The target is Replication factor A protein 3 from Ascomycota.

Target sequence: MDKPTPRINVSLCEQFVDQTVRMIVKVKKLKGDTALVDSCGLIEVHLNRDSNFIEGNAFEIIGKINPDLSVNVLTAINFGKDIDFEAVNLVVQVSHKYHELFY

Starting nanobody binder, numbered sequentially: ELQLVESGGGLVQAGGSLTVSCAASGDISSIKAMGWSRQAPGKERELVAEITSLGFTLYADTVKGRFTISRDNAKNTLYLQMNSLKPEDTAMYYCAAKLIGVGVPKFSHWGQGTQVTVSG

Modelled complex:
Amino acid sequence: MDKPTPRINVSLCEQFVDQTVRMIVKVKKLKGDTALVDSCGLIEVHLNRDSNFIEGNAFEIIGKINPDLSVNVLTAINFGKDIDFEAVNLVVQVSHKYHELFY
Amino acid sequence: ELQLVESGGGLVQAGGSLTVSCAASGDISSIKAMGWSRQAPGKERELVAEITSLGFTLYADTVKGRFTISRDNAKNTLYLQMNSLKPEDTAMYYCAAKLIGVGVPKFSHWGQGTQVTVSG
Repeated sequence: MDKPTPRINVSLCEQFVDQTVRMIVKVKKLKGDTALVDSCGLIEVHLNRDSNFIEGNAFEIIGKINPDLSVNVLTAINFGKDIDFEAVNLVVQVSHKYHELFY
Repeated sequence: ELQLVESGGGLVQAGGSLTVSCAASGDISSIKAMGWSRQAPGKERELVAEITSLGFTLYADTVKGRFTISRDNAKNTLYLQMNSLKPEDTAMYYCAAKLIGVGVPKFSHWGQGTQVTVSG
């Protein structure tokens, strides 16, 4: 039975190597099947055919963290240009604080 | 142990071109990204250019269109091609690396620097 997919940002990626995670990212640059994205830091991602990334947009990705700290994207949902990344970062921080307290 | 060694600095006249190089050796498997920073006398160090392991490049606004960062992965060598040089580009140029496992996106390893002096 699968546990809920944790929501992280780039600052937490080292702790989740080889795990599937949920991230809200801003697409900075696209290059073929790869992208440079920002989620409290820059990280490289490997896209799949269904990702349809748009430069400048926010996306929620579900993906697996590689040992080199890139992400293999499994799914991606376009959130447009109007995402409050400060609020997203706060949710990430709070969810991991409470996770430590309850688990 | 990762080592970064710069070369190629020198004196060049305004409007000229220069390429600086950085050879990486030792524990290079941990390199996530490489870049160039510069520090002019009396100024803070500033990031000039960065190239990621997948080849994404980033430039400071002050050098866009004039400088090109590139990397030869077979030789583990980083390059900075500097064109249309100006006296304000005069600085010590430092090669730097971001490593896997060394905090969120921070250059942690630095070379000794190579001096670029632009006259005129």

All structures and binding effects described here are computed estimates that await experimental testing.

## Mutant 1: L54F/G101D

Our model suggests that L54F/G101D hinders recognition of the target. In the parent, the best design so far, L54 of CDR2 rests against target T34, E44 and H46, while the backbone of G101 in CDR3 hydrogen-bonds to target E14. The mutant cannot be placed reliably. Aspartate may repel E14, but either change could be responsible.

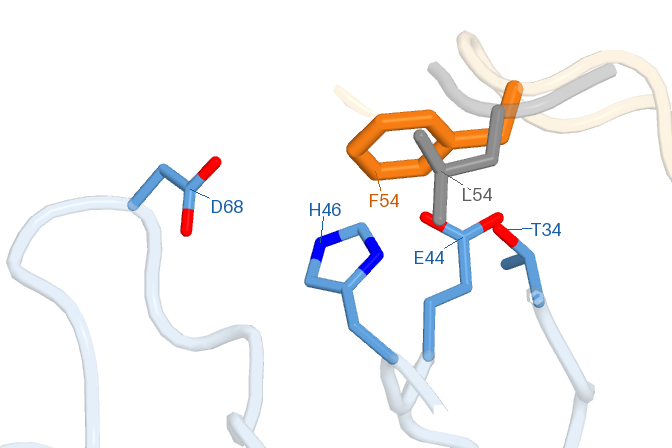
L54F near target T34, E44, H46 and D68, with the old side chain gray, the new one orange and target residues blue. Throughout, dashed lines are the polar contacts of just the one model drawn; a bond that most other predictions lack is treated as absent in the text.

## Mutant 2: G55K/V104Q

G55K/V104Q is predicted to be neutral for binding. In CDR2, K55 gains a backbone hydrogen bond to target K31, while in CDR3, Q104 gives up valine's glancing contact with target S11. Binder K32 also loses its bonds to target E44 and D68. Gains and losses may cancel, and the parent is kept.

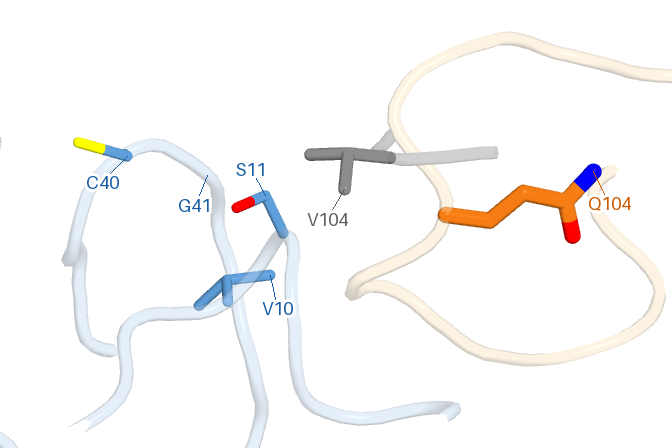
V104Q beside target V10, S11, C40 and G41.

## Mutant 3: S53E/L58I

Predicted binding after S53E/L58I is worse than that of the parent. In the parent's CDR2, S53 hydrogen-bonds to target E44 and L58 leans on target L36. No dependable pose emerges for the mutant. A carboxylate facing E44 is a plausible cause, although isoleucine's different branching may contribute.

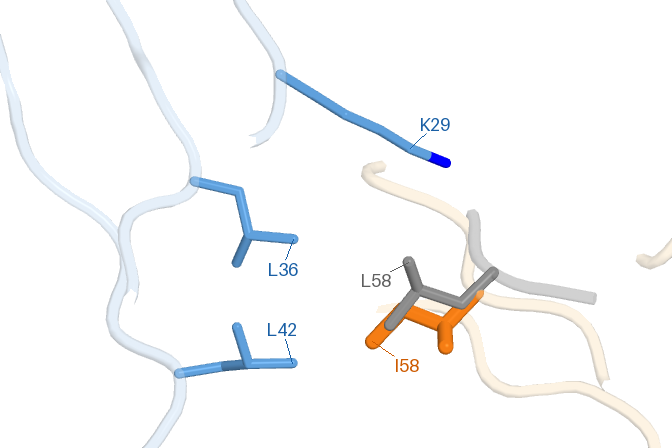
L58I beside target K29, L36 and L42.

## Mutant 4: L54F

Our model suggests that L54F alone hinders recognition. Leucine packs against the target while its backbone hydrogen-bonds to target K31 and E44. With phenylalanine the binding geometry becomes uncertain, so this parent may accommodate the larger ring poorly.

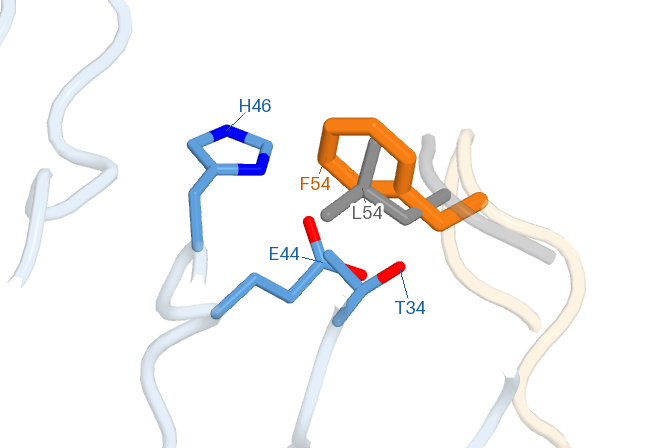
L54F beside target T34, E44 and H46.

## Mutant 5: L54N/V102N

L54N/V102N is predicted to be unfavorable for binding. Polar amides replace both the leucine lying on target T34, E44 and H46 and the CDR3 valine whose backbone bonds to target E14. Lost nonpolar packing could be the cause, but the mutant has no reliable structure to show it.

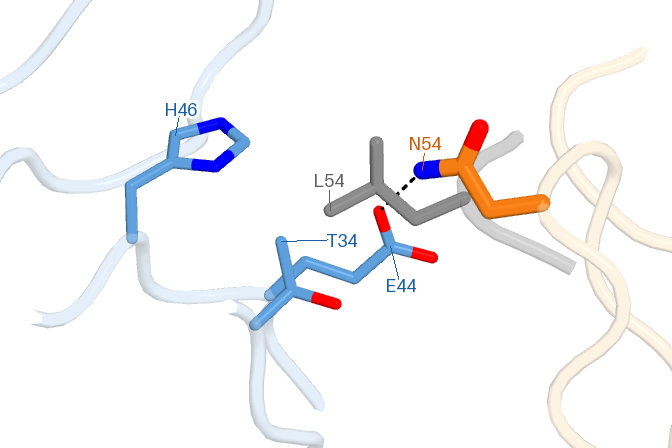
L54N beside target T34, E44 and H46.

## Mutant 6: V102K

Predicted binding after V102K is far better than that of the parent. The contacts do not explain this: V102 makes a backbone hydrogen bond to target E14, whereas K102 only grazes that residue. Longer-range attraction between lysine and glutamate is one possibility. V102K is carried forward.

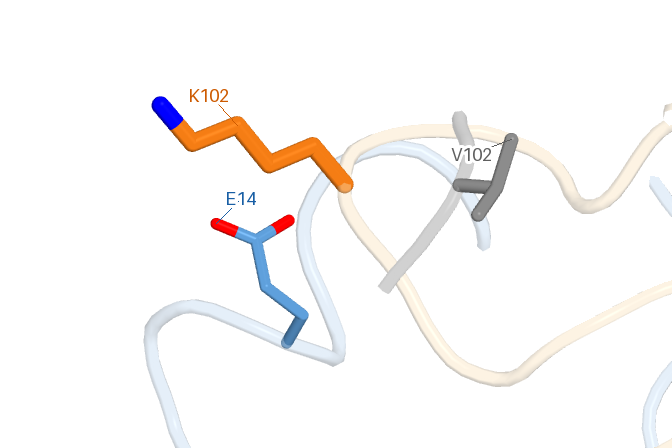
V102K near target E14, with the old binder overlaid on the new pose.

## Mutant 7: T52Y/V104Q

Our model suggests that T52Y/V104Q strongly hinders recognition. In CDR2, Y52 packs against target L36, L42 and E44 but lacks threonine's hydrogen bond to E44. Q104, like valine, touches target S11. Elsewhere, binder G101 regains its backbone bond to target E14, and binder G55 loses one to target K31. The missing bond to E44 is a likely cost, although neither change is tested alone.

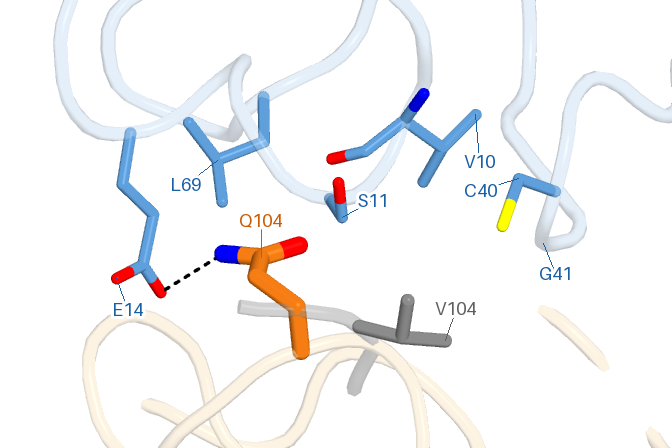
V104Q among target V10, S11, E14 and L69.

## Mutant 8: L58K/G101R

L58K/G101R is predicted to be highly unfavorable for binding. The parent's L58 contacts target K29 and L36, and its G101 brushes target E14 and L69. The mutant finds no well-defined pose. Lysine may repel K29, and arginine may be too large for a site occupied by glycine.

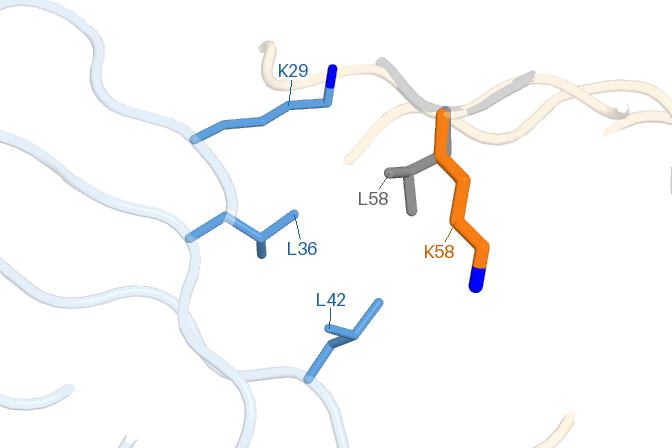
L58K overlaid on the parent's pose, near target K29, L36 and L42.

## Mutant 9: V104W

Computed binding after V104W is better than that of the parent. Valine reaches only target S11, whereas tryptophan spans V10, C13 and E14 on the target's helix and I43 and L69 on its strands. The broad indole ring appears to suit this largely nonpolar patch.

The surrounding interface adjusts too. Binder T52 and P105 gain packing with target L36 and V10, respectively, and binder G101 bonds to E14, while the L54 contact with target H46 and the G55 bond to target K31 disappear. V104W joins V102K in the parent.

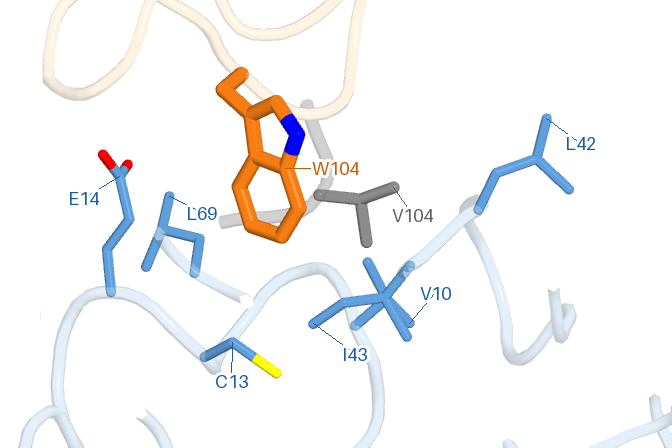
V104W among target V10, C13, E14, I43 and L69, with the old binder overlaid on the new pose.

## Mutant 10: F56H/P105I

Our model suggests that F56H/P105I severely hinders recognition. F56 in CDR2 lies across target K29, L30, K31, T34, A35, L36 and E44. Histidine adds hydrogen bonds to T34 and E44 but withdraws from K29 through K31, and binder L54 and T57 lose backbone bonds to that strand, although G55 gains one. In CDR3, I105 keeps proline's contacts with target V10 and S11 but not G41. Reduced aromatic packing, a more flexible CDR3 or both may outweigh the new bonds.

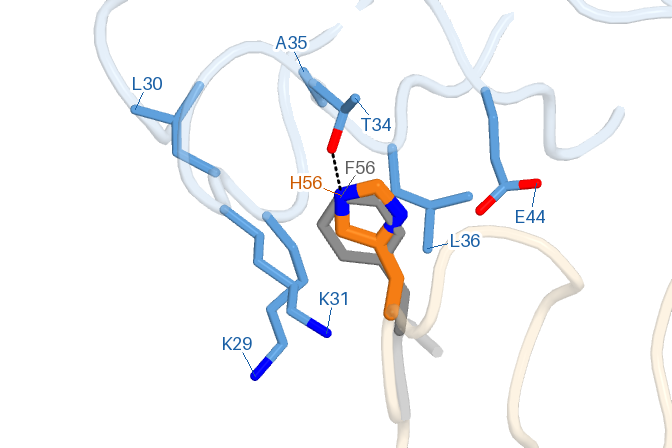
F56H against target K29 through K31, T34 through L36, and E44.

## Mutant 11: L54F

In the present parent, L54F is predicted to be neutral for binding. Phenylalanine keeps leucine's backbone bonds to target K31 and E44 and extends its packing from T34 and E44 to H46 and S70. The added contact brings no clear gain, so leucine stays. Comparison with mutant 4 shows that the effect of a change depends on the surrounding sequence.

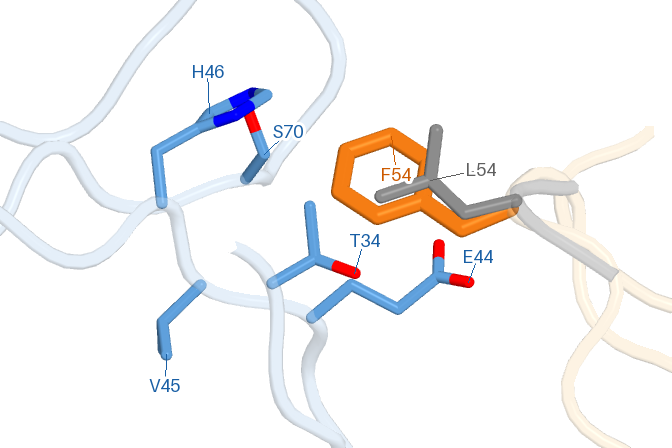
L54F beside target T34, E44, H46 and S70.

## Mutant 12: F56V

Predicted binding after F56V is far worse than that of the parent. The mutant has no convincing placement on the target. Valine is hydrophobic but probably too short to cover the target strands bearing K31 and L36, as phenylalanine does. This single change argues that the ring's size and shape matter.

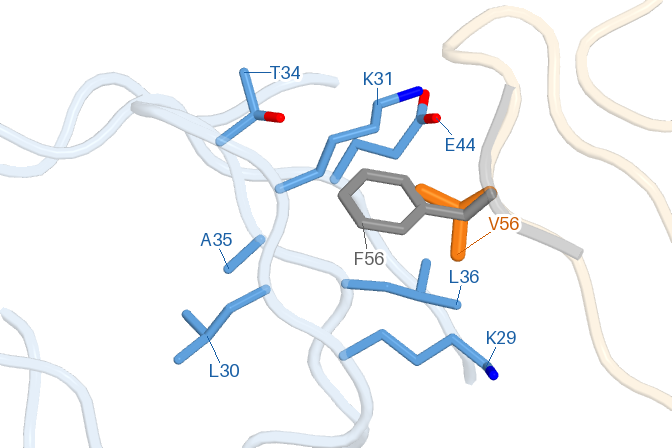
F56V overlaid on the parent's pose, near target K29, K31, T34, L36 and E44.

## Mutant 13: F56H/W104S

Our model suggests that F56H/W104S greatly hinders recognition. Smaller, more polar residues replace both the ring on the target's strands and the ring beside its helix, and the complex is no longer modelled with confidence. Both patches probably lose packing, though their shares cannot be separated.

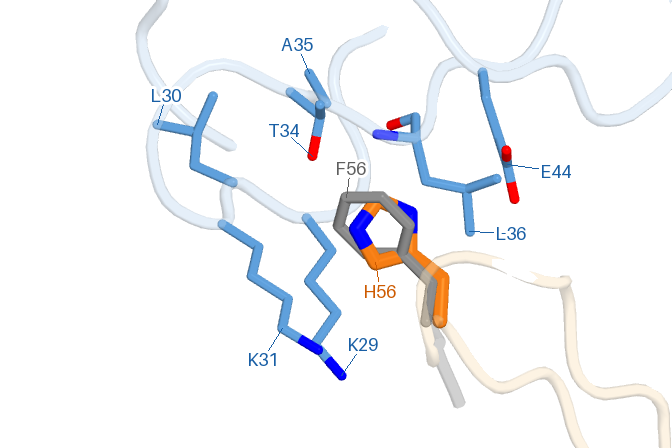
F56H near target K29, K31, T34, L36 and E44.

## Mutant 14: L54K

L54K is expected to be very unfavorable for binding. Lysine retains the backbone bond to target K31 but loses the one to E44, along with leucine's packing on T34. Binder S53 also loses its hydrogen bond to E44, and T52 its packing there. A positive charge near glutamate might seem attractive, yet here it appears to disturb the network already holding that residue.

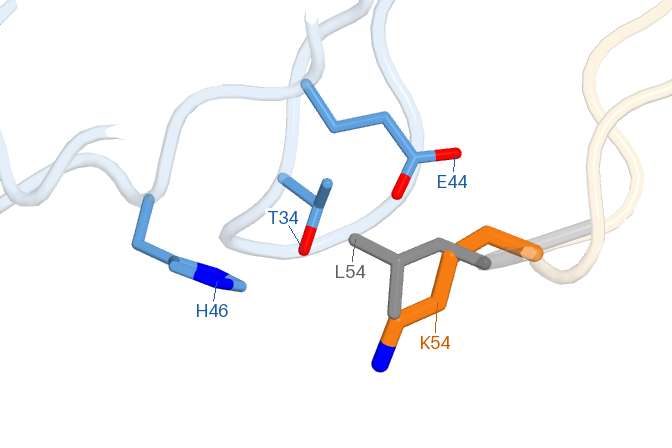
L54K beside target T34, E44 and H46.

## Mutant 15: L54F/L99V

Modelled binding after L54F/L99V is better than that of the parent. F54 again adds contacts with target H46 and S70, while binder K32 loses its packing on target L69 and binder T57 its backbone bond to target K29. Since L54F alone is neutral in this parent, L99V appears to make the difference, at least alongside F54. Neither leucine nor valine at this CDR3 position touches the target steadily, so the effect may be indirect, perhaps through loop shape. Both changes are carried forward.

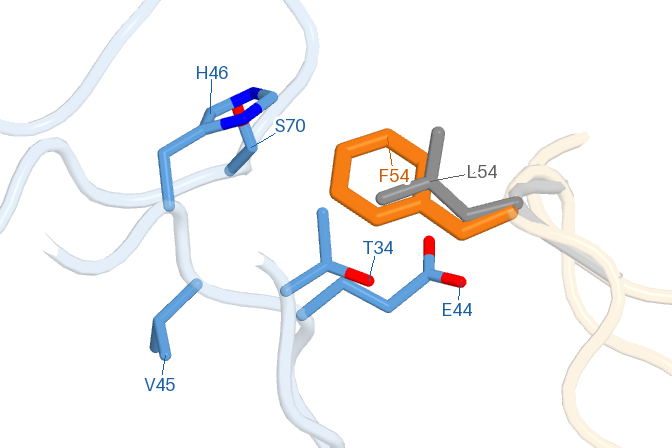
L54F near target T34, E44, V45, H46 and S70.

## Mutant 16: F54R

Our model suggests that F54R hinders recognition. Arginine preserves the backbone bonds and still lies against target E44 and H46, but it loses the ring's contacts with T34 and S70. As with lysine, binder T52 stops packing on E44. The site seems to prefer a nonpolar side chain to a long, charged one.

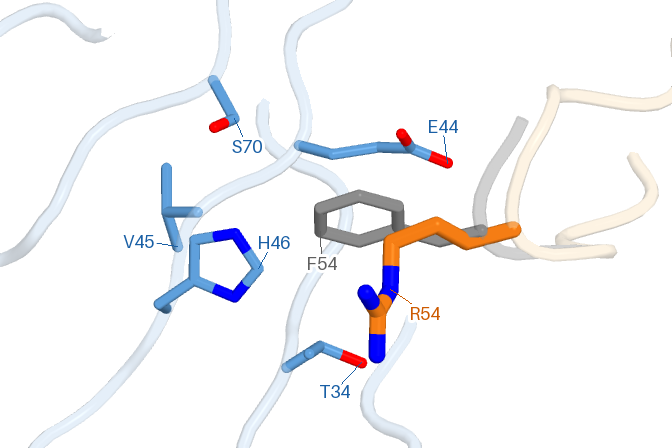
F54R beside target T34, E44, H46 and S70.

## Mutant 17: F54D/G101K

F54D/G101K is predicted to be strongly unfavorable for binding. Without a trustworthy pose, the explanation rests on the parent's contacts. Aspartate would replace a well-packed ring with a negative charge beside target E44, and lysine could distort the backbone through which G101 bonds to target E14.

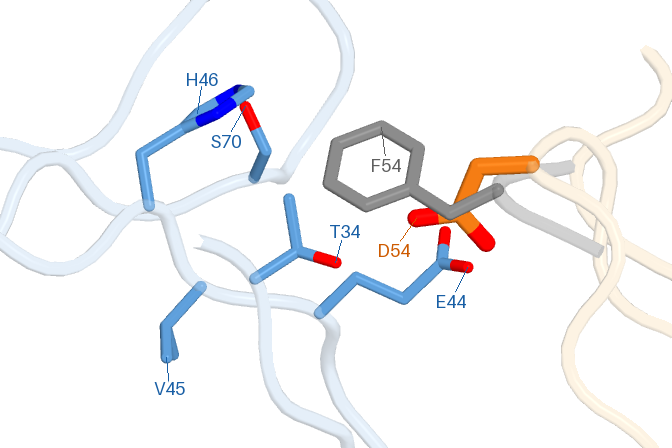
F54D overlaid on the parent's pose, near target T34, E44, H46 and S70.

## Mutant 18: W104P

Computed binding after W104P is far worse than that of the parent. Proline touches only target S11, abandoning tryptophan's contacts with V10, C13, E14, I43 and L69. Like valine, it seems too small to cover this patch, and it may also constrain the loop.

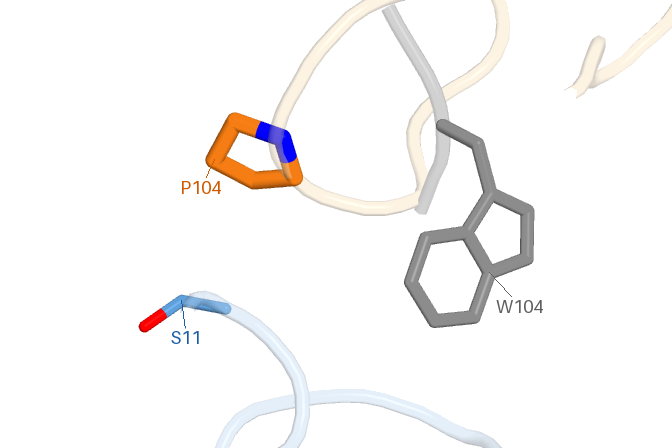
W104P near target S11, with the old binder overlaid on the new pose.

## The resulting design

The best design is mutant 15, which carries L54F/L99V/V102K/V104W and is predicted to bind far better than the starting nanobody, with a confidently modelled interface.

Final sequence: ELQLVESGGGLVQAGGSLTVSCAASGDISSIKAMGWSRQAPGKERELVAEITSFGFTLYADTVKGRFTISRDNAKNTLYLQMNSLKPEDTAMYYCAAKVIGKGWPKFSHWGQGTQVTVSG

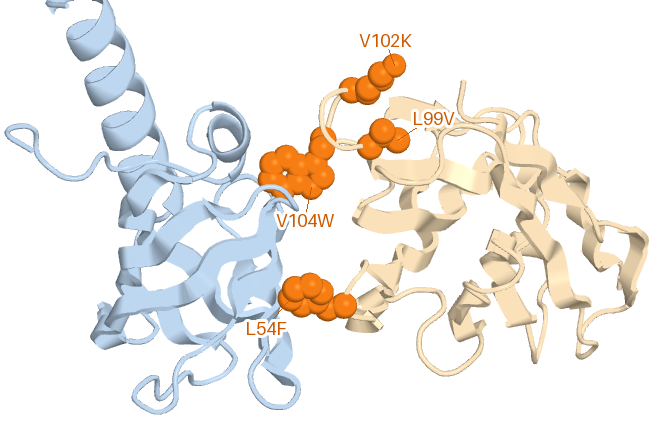
The whole final complex, with the target pale blue, the binder pale orange and the side chains that differ from the start as orange spheres.

The predictions favor a binder with two aromatic anchors: F56 across the target's strands, and W104 on the patch around target V10, I43 and L69. They also favor a polar network around target E44, with a salt bridge from binder K32 and hydrogen bonds from the small hydroxyl residues T52 and S53. Binder position 54 suits leucine or, in the improved background, phenylalanine. Binder L58, I100 and P105 add nonpolar packing, and G101 offers its backbone to target E14. Lysine at 102 and valine at 99 are favored for reasons the contacts leave open. The changes to avoid are those that shrink either anchor or put a charge at position 54 and, less certainly, those that bring bulk or negative charge to positions 52 and 53 or replace G101 with a charged residue.